Engineer: The target is a DUF1444 family protein from Permianibacter.

Target sequence: MAKYDKSAVFPMVCAHEQVPSFVPDDAISDRFAVDLSLIYYVEAPGGRVFVNADVLEKLGLEKYELLLEALKNLQARLGKVERVGRGPAFLLRANGQDEACLMVLDQFWESIQNDVEGELLVAIPAQACILFTGSKSTRGIIALRAAIRSMAGSGDQKLSKRIYVRRNARWQEFGDDTIVV

Starting minibinder: LIEKLAKLFKKYANGSKEKKYNFLAAMLEVVASEDEEEVTEEEFIKIYKSGNFSVETFDLEEIFKKSKR

Structure prediction before any mutation:
């Protein structure tokens, strides 16, 4: 008998270089940037259960439905997002847990695109830490790099040291011309 | 500048998510300034401890309704 509730399915950002040991090898994974994938989990009374093929079947979901369900549940969980700063760089705050997952909420980035100059640049130095600026903002880029450097020394679980640029509704690495996503 | 801020972060923002949040917010204020005036460590720490940062709230439900399904 299935114990999994599809309304409790959520995404998590996973960097390929730093996959946590608690993520099973058979977890379903959807790549969305050169070094980033979404993985999925179900919140259950005993903790998080990462979604693999067996869990997906017990959820009653097809593979294409998994992402949609997870994003719907994430949006409902977060509800509101705070933007901190006067620009050109900003910090985003939500529930203090899932901020990096904002990266995959395309409608959010589309709604704030005009608040930066040039292309959107994003940094996710930790799961609960996301910043953005515009590619034409030299001071904004410095701010993102300073945040990445600061968080690298903090002892928190790190996610990524990279800056990502949003192009054609997709994320590419900023400043690496040899990588096209 | 980046290494100086990282050292101050380690010194002043250890211990809690709120301290880290406030430090990053102060960093955005100081680094984003286009004034040529250098901010001293004392002035930066004053900004950091003030906790008075610009905040705008976005309702995700409202955003997704405007862009559709």
């Amino acid at each position: 008998m299935a114990k999994y509730d599809k309304s409790a399915v959520f995404p998590m950002v996973c960097a390929h270089e730093q996959v946590p040991s608690f993520v099973p090898d058979d977890a379903i994974s959807d790549r969305f940037a050169v070094d980033l994938s979404l993985i999925y989990y179900v919140e259950a009374p005993g903790g998080r259960v990462f979604v693999n093929a067996d869990v997906l079947e017990k959820l009653g979901l097809e593979k294409y439905e998994l992402l949609l369900e997870a994003l719907k549940n994430l949006q409902a969980r977060l509800g509101k997002v705070e933007r901190v700063g006067r620009g050109p760089a900003f910090l985003l705050r939500a529930n203090g847990q899932d901020e990096a997952c904002l990266m995959v909420l395309d409608q959010f980035w589309e709604s704030i695109q005009n608040d930066v100059e040039g292309e959107l640049l994003v940094a996710i130095p930790a799961q609960a830490c996301i910043l953005f600026t515009g590619s034409k903002s030299t001071r904004g880029i410095i701010a993102l790099r300073a945040a990445i450097r600061s968080m690298a020394g903090s002892g928190d679980q790190k996610l990524s040291k990279r800056i990502y640029v949003r192009r054609n509704a997709r994320w590419q690495e900023f400043g690496d011309d040899t990588i096209v996503v | 500048l980046i290494e100086k801020l990282a050292k101050l972060f380690k010194k002043y923002a250890n211990g809690s998510k709120e301290k880290k949040y406030n430090f990053l917010a102060a960093m955005l204020e100081v680094v984003a300034s286009e004034d040529e005036e250098e901010v001293t460590e004392e002035e930066f720490i004053k900004i950091y401890k003030s906790g008075n940062f610009s905040v705008e709230t976005f309702d995700l439900e409202e955003i997704f309704k405007k862009s559709k399904r």

Analyst: All structures and binding outcomes here are computed predictions, not measurements.

Engineer: True or false: L1V+V31I+F58L would boost the binder's affinity.

Analyst: True, predicted affinity goes up, making this the current lead. Binder L58 keeps the backbone hydrogen bond to target V81 and packing against R83 and F108, but loses I112, so an aromatic ring seems unnecessary on this strand. Binder I31 still meets target R139 and A143, while the binder's V1 remains marginal. Binder A32 and S33 gain contacts with target R86, and binder E34 with target R139. These may help, but no single mutation can be credited.

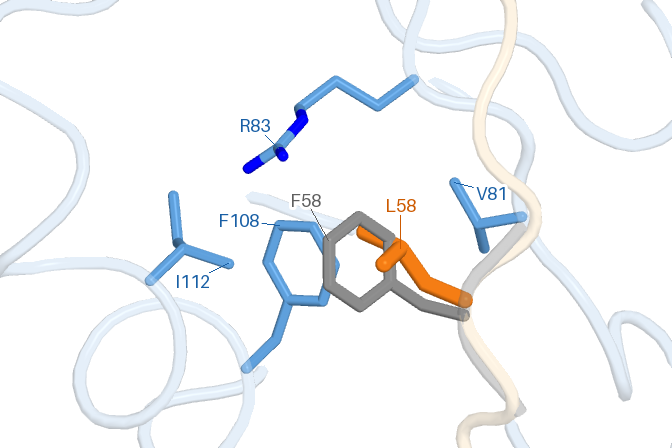
Binder F58L beside target V81, R83, F108 and I112, with the old side chain gray, the new one orange and target residues blue. Here and below, any dashes link polar atoms that lie close in one sampled model; the text follows the consensus of the predictions, so the two can differ.

Engineer: Suppose I introduce F9M+V30I. What happens to binding?

Analyst: Predicted binding decreases, so the lead stays. In the binder's first helix, M9 touches target S150 and M151 as phenylalanine does, and position 30 only grazes target R139 either way. Binder S33 loses its hydrogen bond to target R86. That loss could matter, as could trading a rigid ring for a flexible chain.

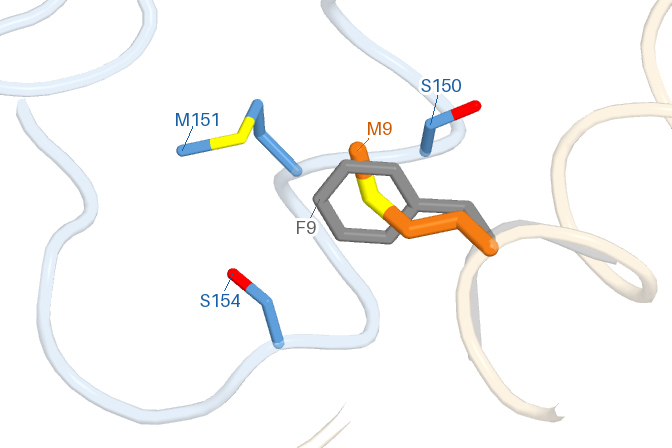
Binder F9M with target S150, M151 and S154.

Engineer: Briefly: L28M+E36K and binding?

Analyst: No appreciable effect is predicted, and neither is kept. In the binder's second helix, M28 retains target A89, F90 and L91 and also reaches L131 and A143. Reversing the charge at binder loop position 36 removes a salt bridge to target R139. Gain and loss may cancel, or both may be minor.

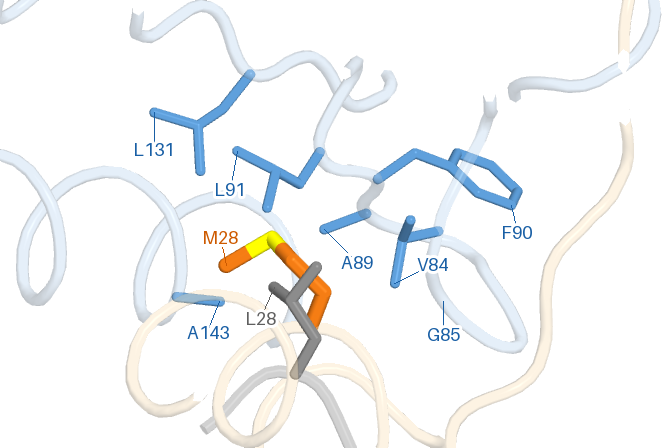
Binder L28M among target A89, F90, L91, L131 and A143.

Engineer: Assess whether F9Y+S67Q damages binding.

Analyst: It doesn't; modelled binding is stable, and the lead stands. Binder Y9 preserves the ring contact with target S150 and M151, apparently with room for its hydroxyl. In the binder's fourth helix, Q67 gives up serine's contact with target Q107, suggesting that contact is dispensable.

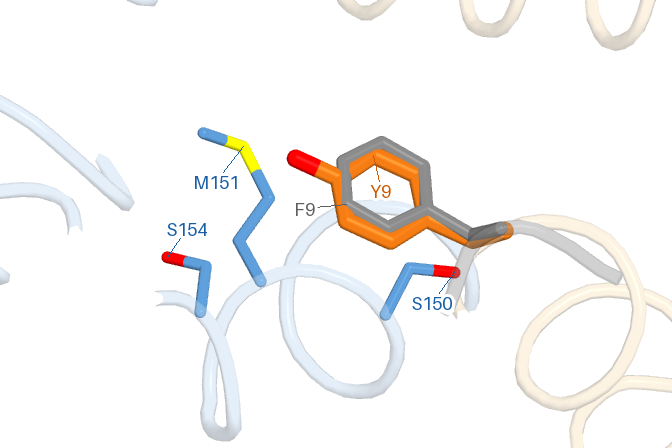
Binder F9Y with target S150, M151 and S154.

Engineer: What consequence does L5F+S54D have for binding?

Analyst: Binding is predicted to strengthen, and this variant becomes the current lead. Where binder L5 only brushes the target, the larger F5 rests against target A146, whose small side chain plausibly leaves room for a ring. Binder D54 keeps the backbone hydrogen bond to target G85 and adds packing against R86. An acid may suit that positive neighbor, although no salt bridge appears. Either mutation could be responsible.

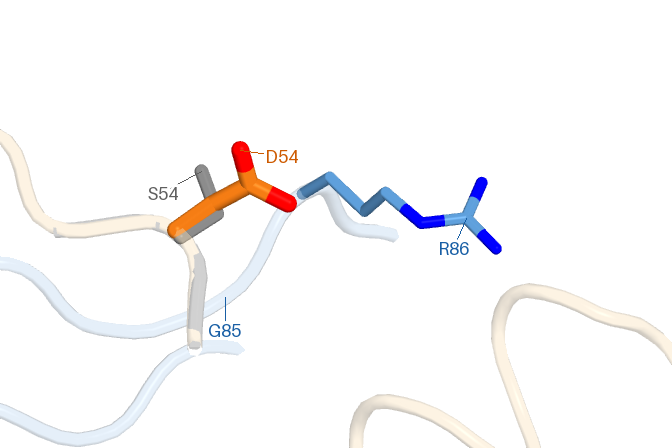
Binder S54D beside target G85 and R86.

Engineer: True or false: F5N+L58I would raise affinity.

Analyst: False; predicted affinity falls sharply, and both are dropped. Binder I58 holds target V81 and F108 just as leucine does. The binder's polar N5, however, loses target A146, while its neighbors E3 and A6 lose target R149. That points toward a loosened first helix, though the mutations aren't tested separately.

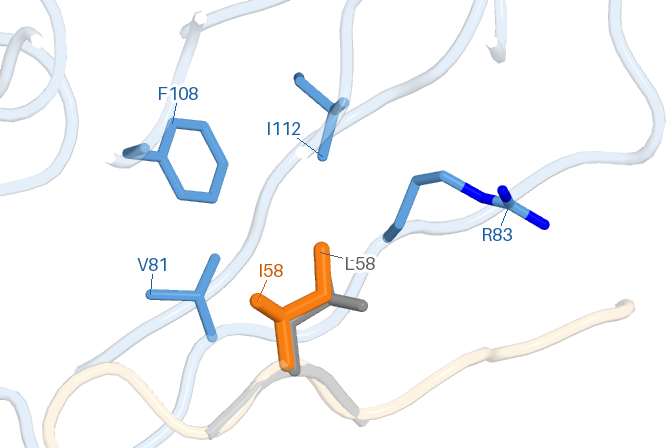
Binder L58I with target V81, R83, F108 and I112.

Engineer: If I introduce A6L+Y21H+L60A, what happens?

Analyst: Computed binding decreases, so the lead is unchanged. Binder L60 nestles among target Q75, L78, G79, V81 and F108; alanine loses that packing and the backbone bond to G79. Binder H21 keeps target L91 but trades R93 for a hydrogen bond to the A128 backbone. Binder position 6 shifts from target R149 to S150. Emptying leucine's largely hydrophobic site is a plausible cause, but all three could contribute.

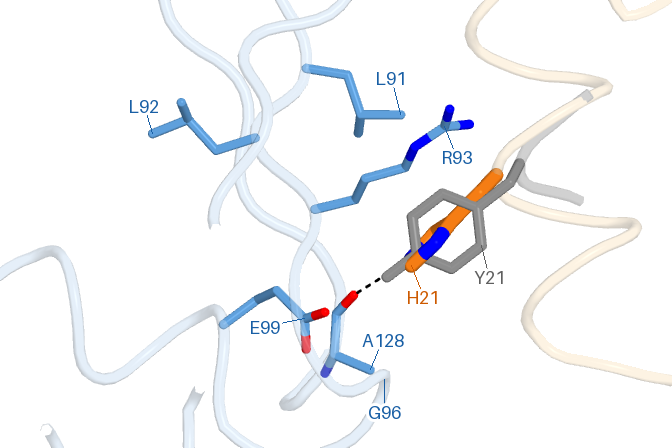
Binder Y21H near target L91, R93 and A128.

Engineer: Briefly: I2W+K17S+E34Q and binding?

Analyst: They impair it in the prediction, and none is kept. The binder's bulky W2 exchanges target R145 for I142, and nearby binder F5 loses target A146, possibly through crowding. Binder S17 lacks lysine's reach and its hydrogen bond to the target G96 backbone. The salt bridge from binder E18 to target R93 also disappears, while binder Q34 still touches target R139.

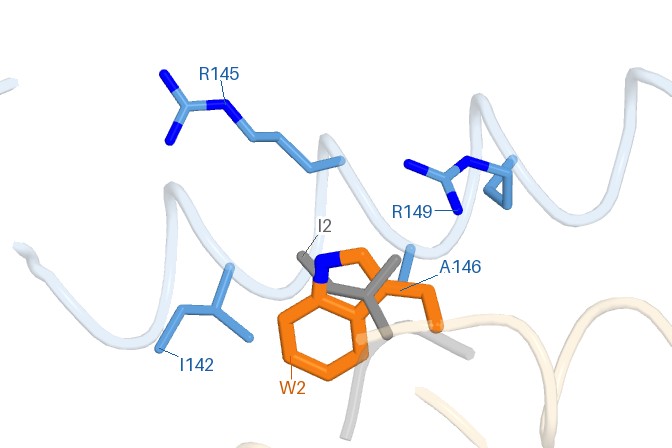
Binder I2W against target I142, R145, A146 and R149.

Engineer: Assess whether K17I+V55K harms binding.

Analyst: It doesn't; predicted binding holds steady, and the lead stays. Binder I17 cannot make lysine's hydrogen bond to target G96. On the binder's strand, K55 loses valine's packing against target E82 and sits near the similarly charged target R93. Both changes look unfavorable, so the contacts don't explain the result.

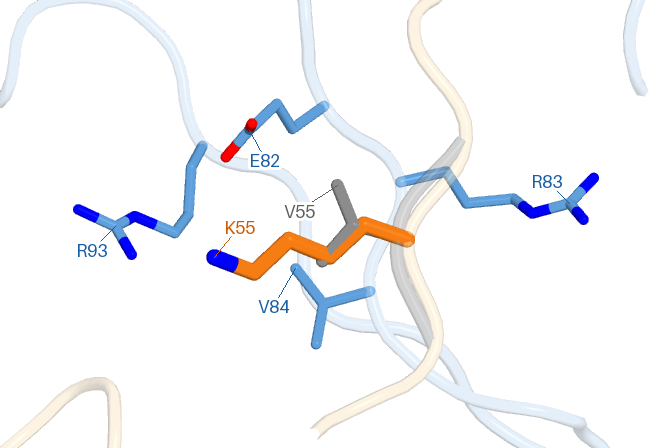
Binder V55K near target E82, R83, V84 and R93.

Engineer: What consequence does F64I+S67A have?

Analyst: Essentially none for expected binding, so neither carries forward. Binder I64 keeps target Q75 and Q107 but loses L105, and binder A67 touches target Q107 as serine does. This end of the fourth helix appears to tolerate smaller nonpolar side chains.

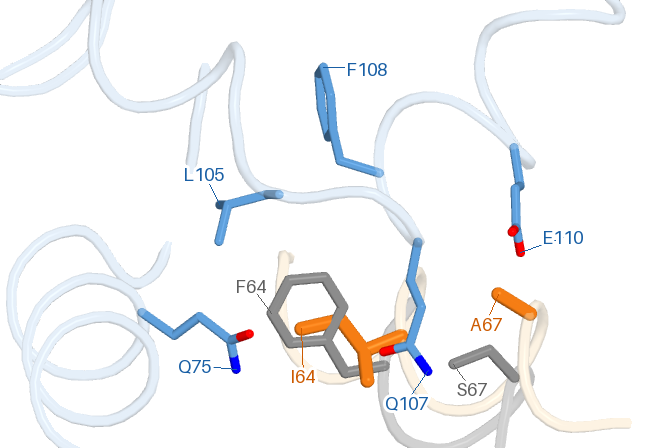
Binder F64I+S67A with target Q75, L105 and Q107.

Engineer: True or false: K17I+I45V+V55K would boost affinity.

Analyst: False; modelled affinity stays level, leaving the lead in place. Binder I17 again loses target G96, and position 45, in the binder's third helix, has no consistent target contact before or after. This time binder K55 forms a salt bridge with target E82 and touches V84. Two different lysine arrangements with similar outcomes suggest that this side chain matters little.

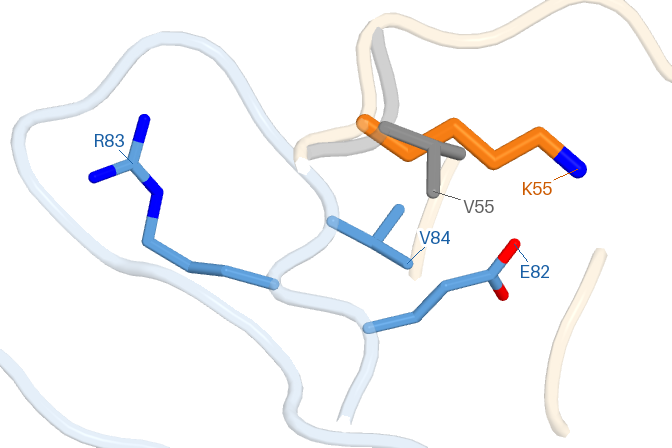
Binder V55K with target E82, R83 and V84.

Engineer: Say I introduce I2A+F5V+L28N. What happens to binding?

Analyst: Predicted binding decreases greatly, and the variant is discarded. Binder A2 retains target A146 but loses R145 and R149, and binder V5 no longer reaches target A146. Binder N28 only skims target A89, F90 and L91, a nonpolar patch better suited to leucine than to an amide. Removing hydrophobic bulk from two helices probably explains the drop, though each mutation's share is unknown.

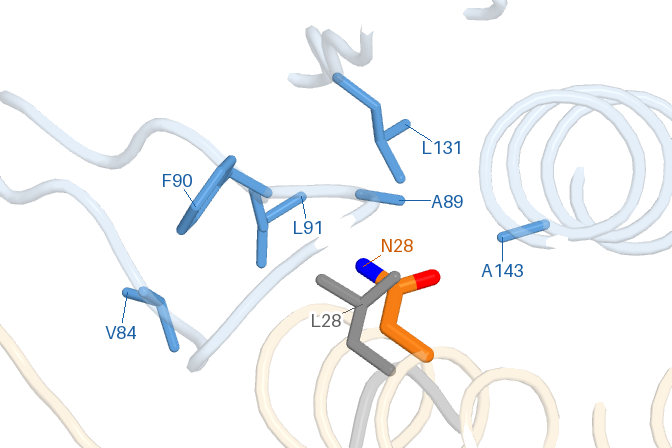
Binder L28N facing target A89, F90, L91, L131 and A143.

Engineer: Briefly: F9W+K20S+L24F and binding?

Analyst: No real change is predicted, so the lead remains. Binder W9 keeps a ring against target S150 and M151. Binder S20 forfeits lysine's salt bridge to target D156. Binder F24 retains target A147 and swaps L91 for C129, S150 and M151. The broader packing may offset the missing charge pair.

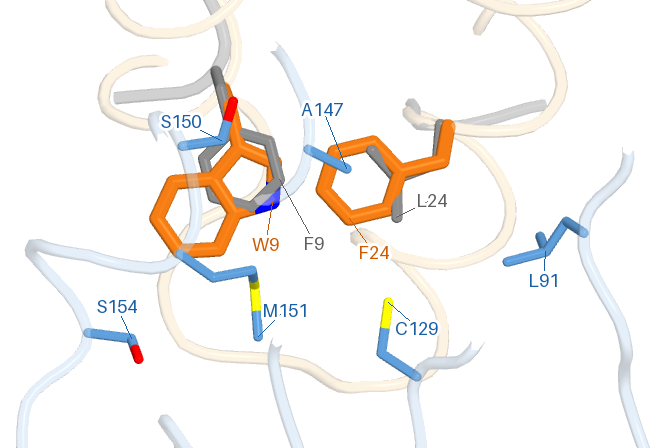
Binder L24F+F9W with target L91, C129, A147, S150 and M151.

Engineer: Assess whether E18N+E61W damages binding.

Analyst: It does; predicted binding suffers badly, and neither is kept. In the lead, binder E18 forms a salt bridge with target R93, while binder E61 hardly meets target Q75 and G79. Neutral asparagine cannot form that bridge, and tryptophan adds considerable bulk. However, the variant cannot be placed reliably on the target, so its contacts are unknown and any explanation is tentative.

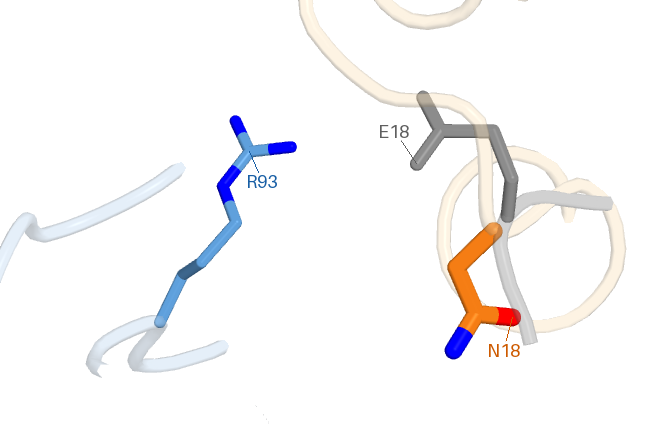
Binder E18N with target R93.

Engineer: What consequence does F9L+I31T have for binding?

Analyst: Binding is expected to weaken, so both are left out. Binder L9 keeps target S150 but exchanges M151 for S154. The binder's more polar T31 retains target A143 and makes a backbone hydrogen bond to R139, but stops packing against that arginine. Binder I2 also loses target R145, A146 and R149, hinting at a shifted first helix.

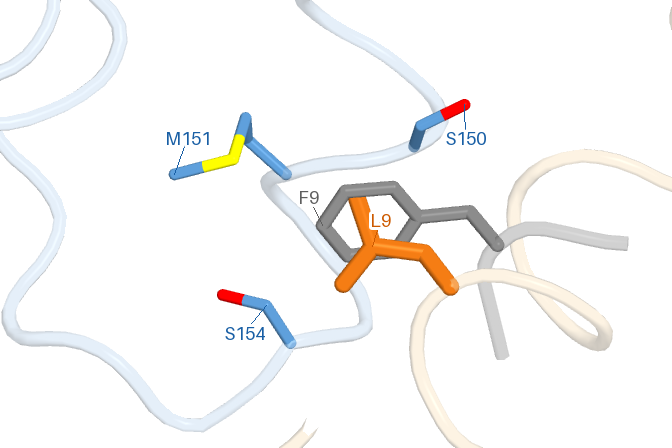
Binder F9L with target S150, M151 and S154.

Engineer: Which design is best overall?

Analyst: The one carrying L1V+L5F+V31I+S54D+F58L. It is predicted to bind better than the starting design, with a confidently modelled interface.

Final sequence: VIEKFAKLFKKYANGSKEKKYNFLAAMLEVIASEDEEEVTEEEFIKIYKSGNFDVETLDLEEIFKKSKR

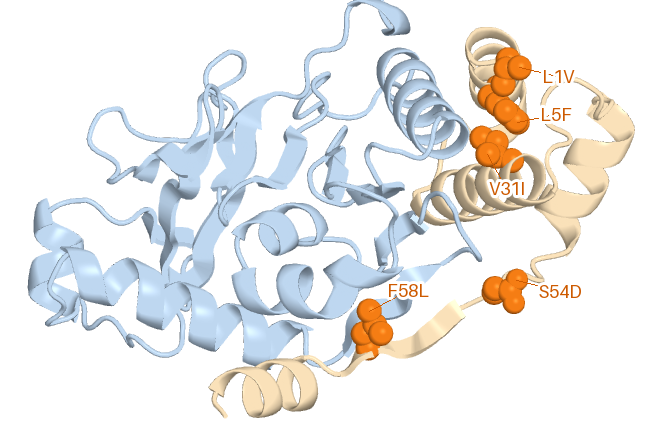
The final complex, with the target pale blue, the binder pale orange and side chains that differ from the start as orange spheres.

Engineer: What does this target want from a binder?

Analyst: The predictions favor hydrophobic coverage by the first two helices, although combined mutations make each positional preference an inference. Binder I2, F5 and F9 follow the target helix from R145 to M151. Position 9 seems to prefer an aromatic: variants with tyrosine or tryptophan hold level, while those with methionine or leucine decline. Binder L24 and L28 cover target L91 and its surroundings, with phenylalanine and methionine respectively tolerated, and binder I31 adds nonpolar packing at target A143.

They also favor backbone bonds from binder D54, E56, L58 and L60 to target G85, R83, V81 and G79, with both leucines against target F108. Acidic binder residues complement the arginines, as in binder E3 with target R149 and binder E18 with target R93. Binder positions 45, 55, 64 and 67 look more forgiving.

The changes to avoid are those found in variants predicted to bind less well: small or polar replacements at binder positions 5, 28, 31 and 60, alanine or tryptophan at 2, and E18N together with E61W.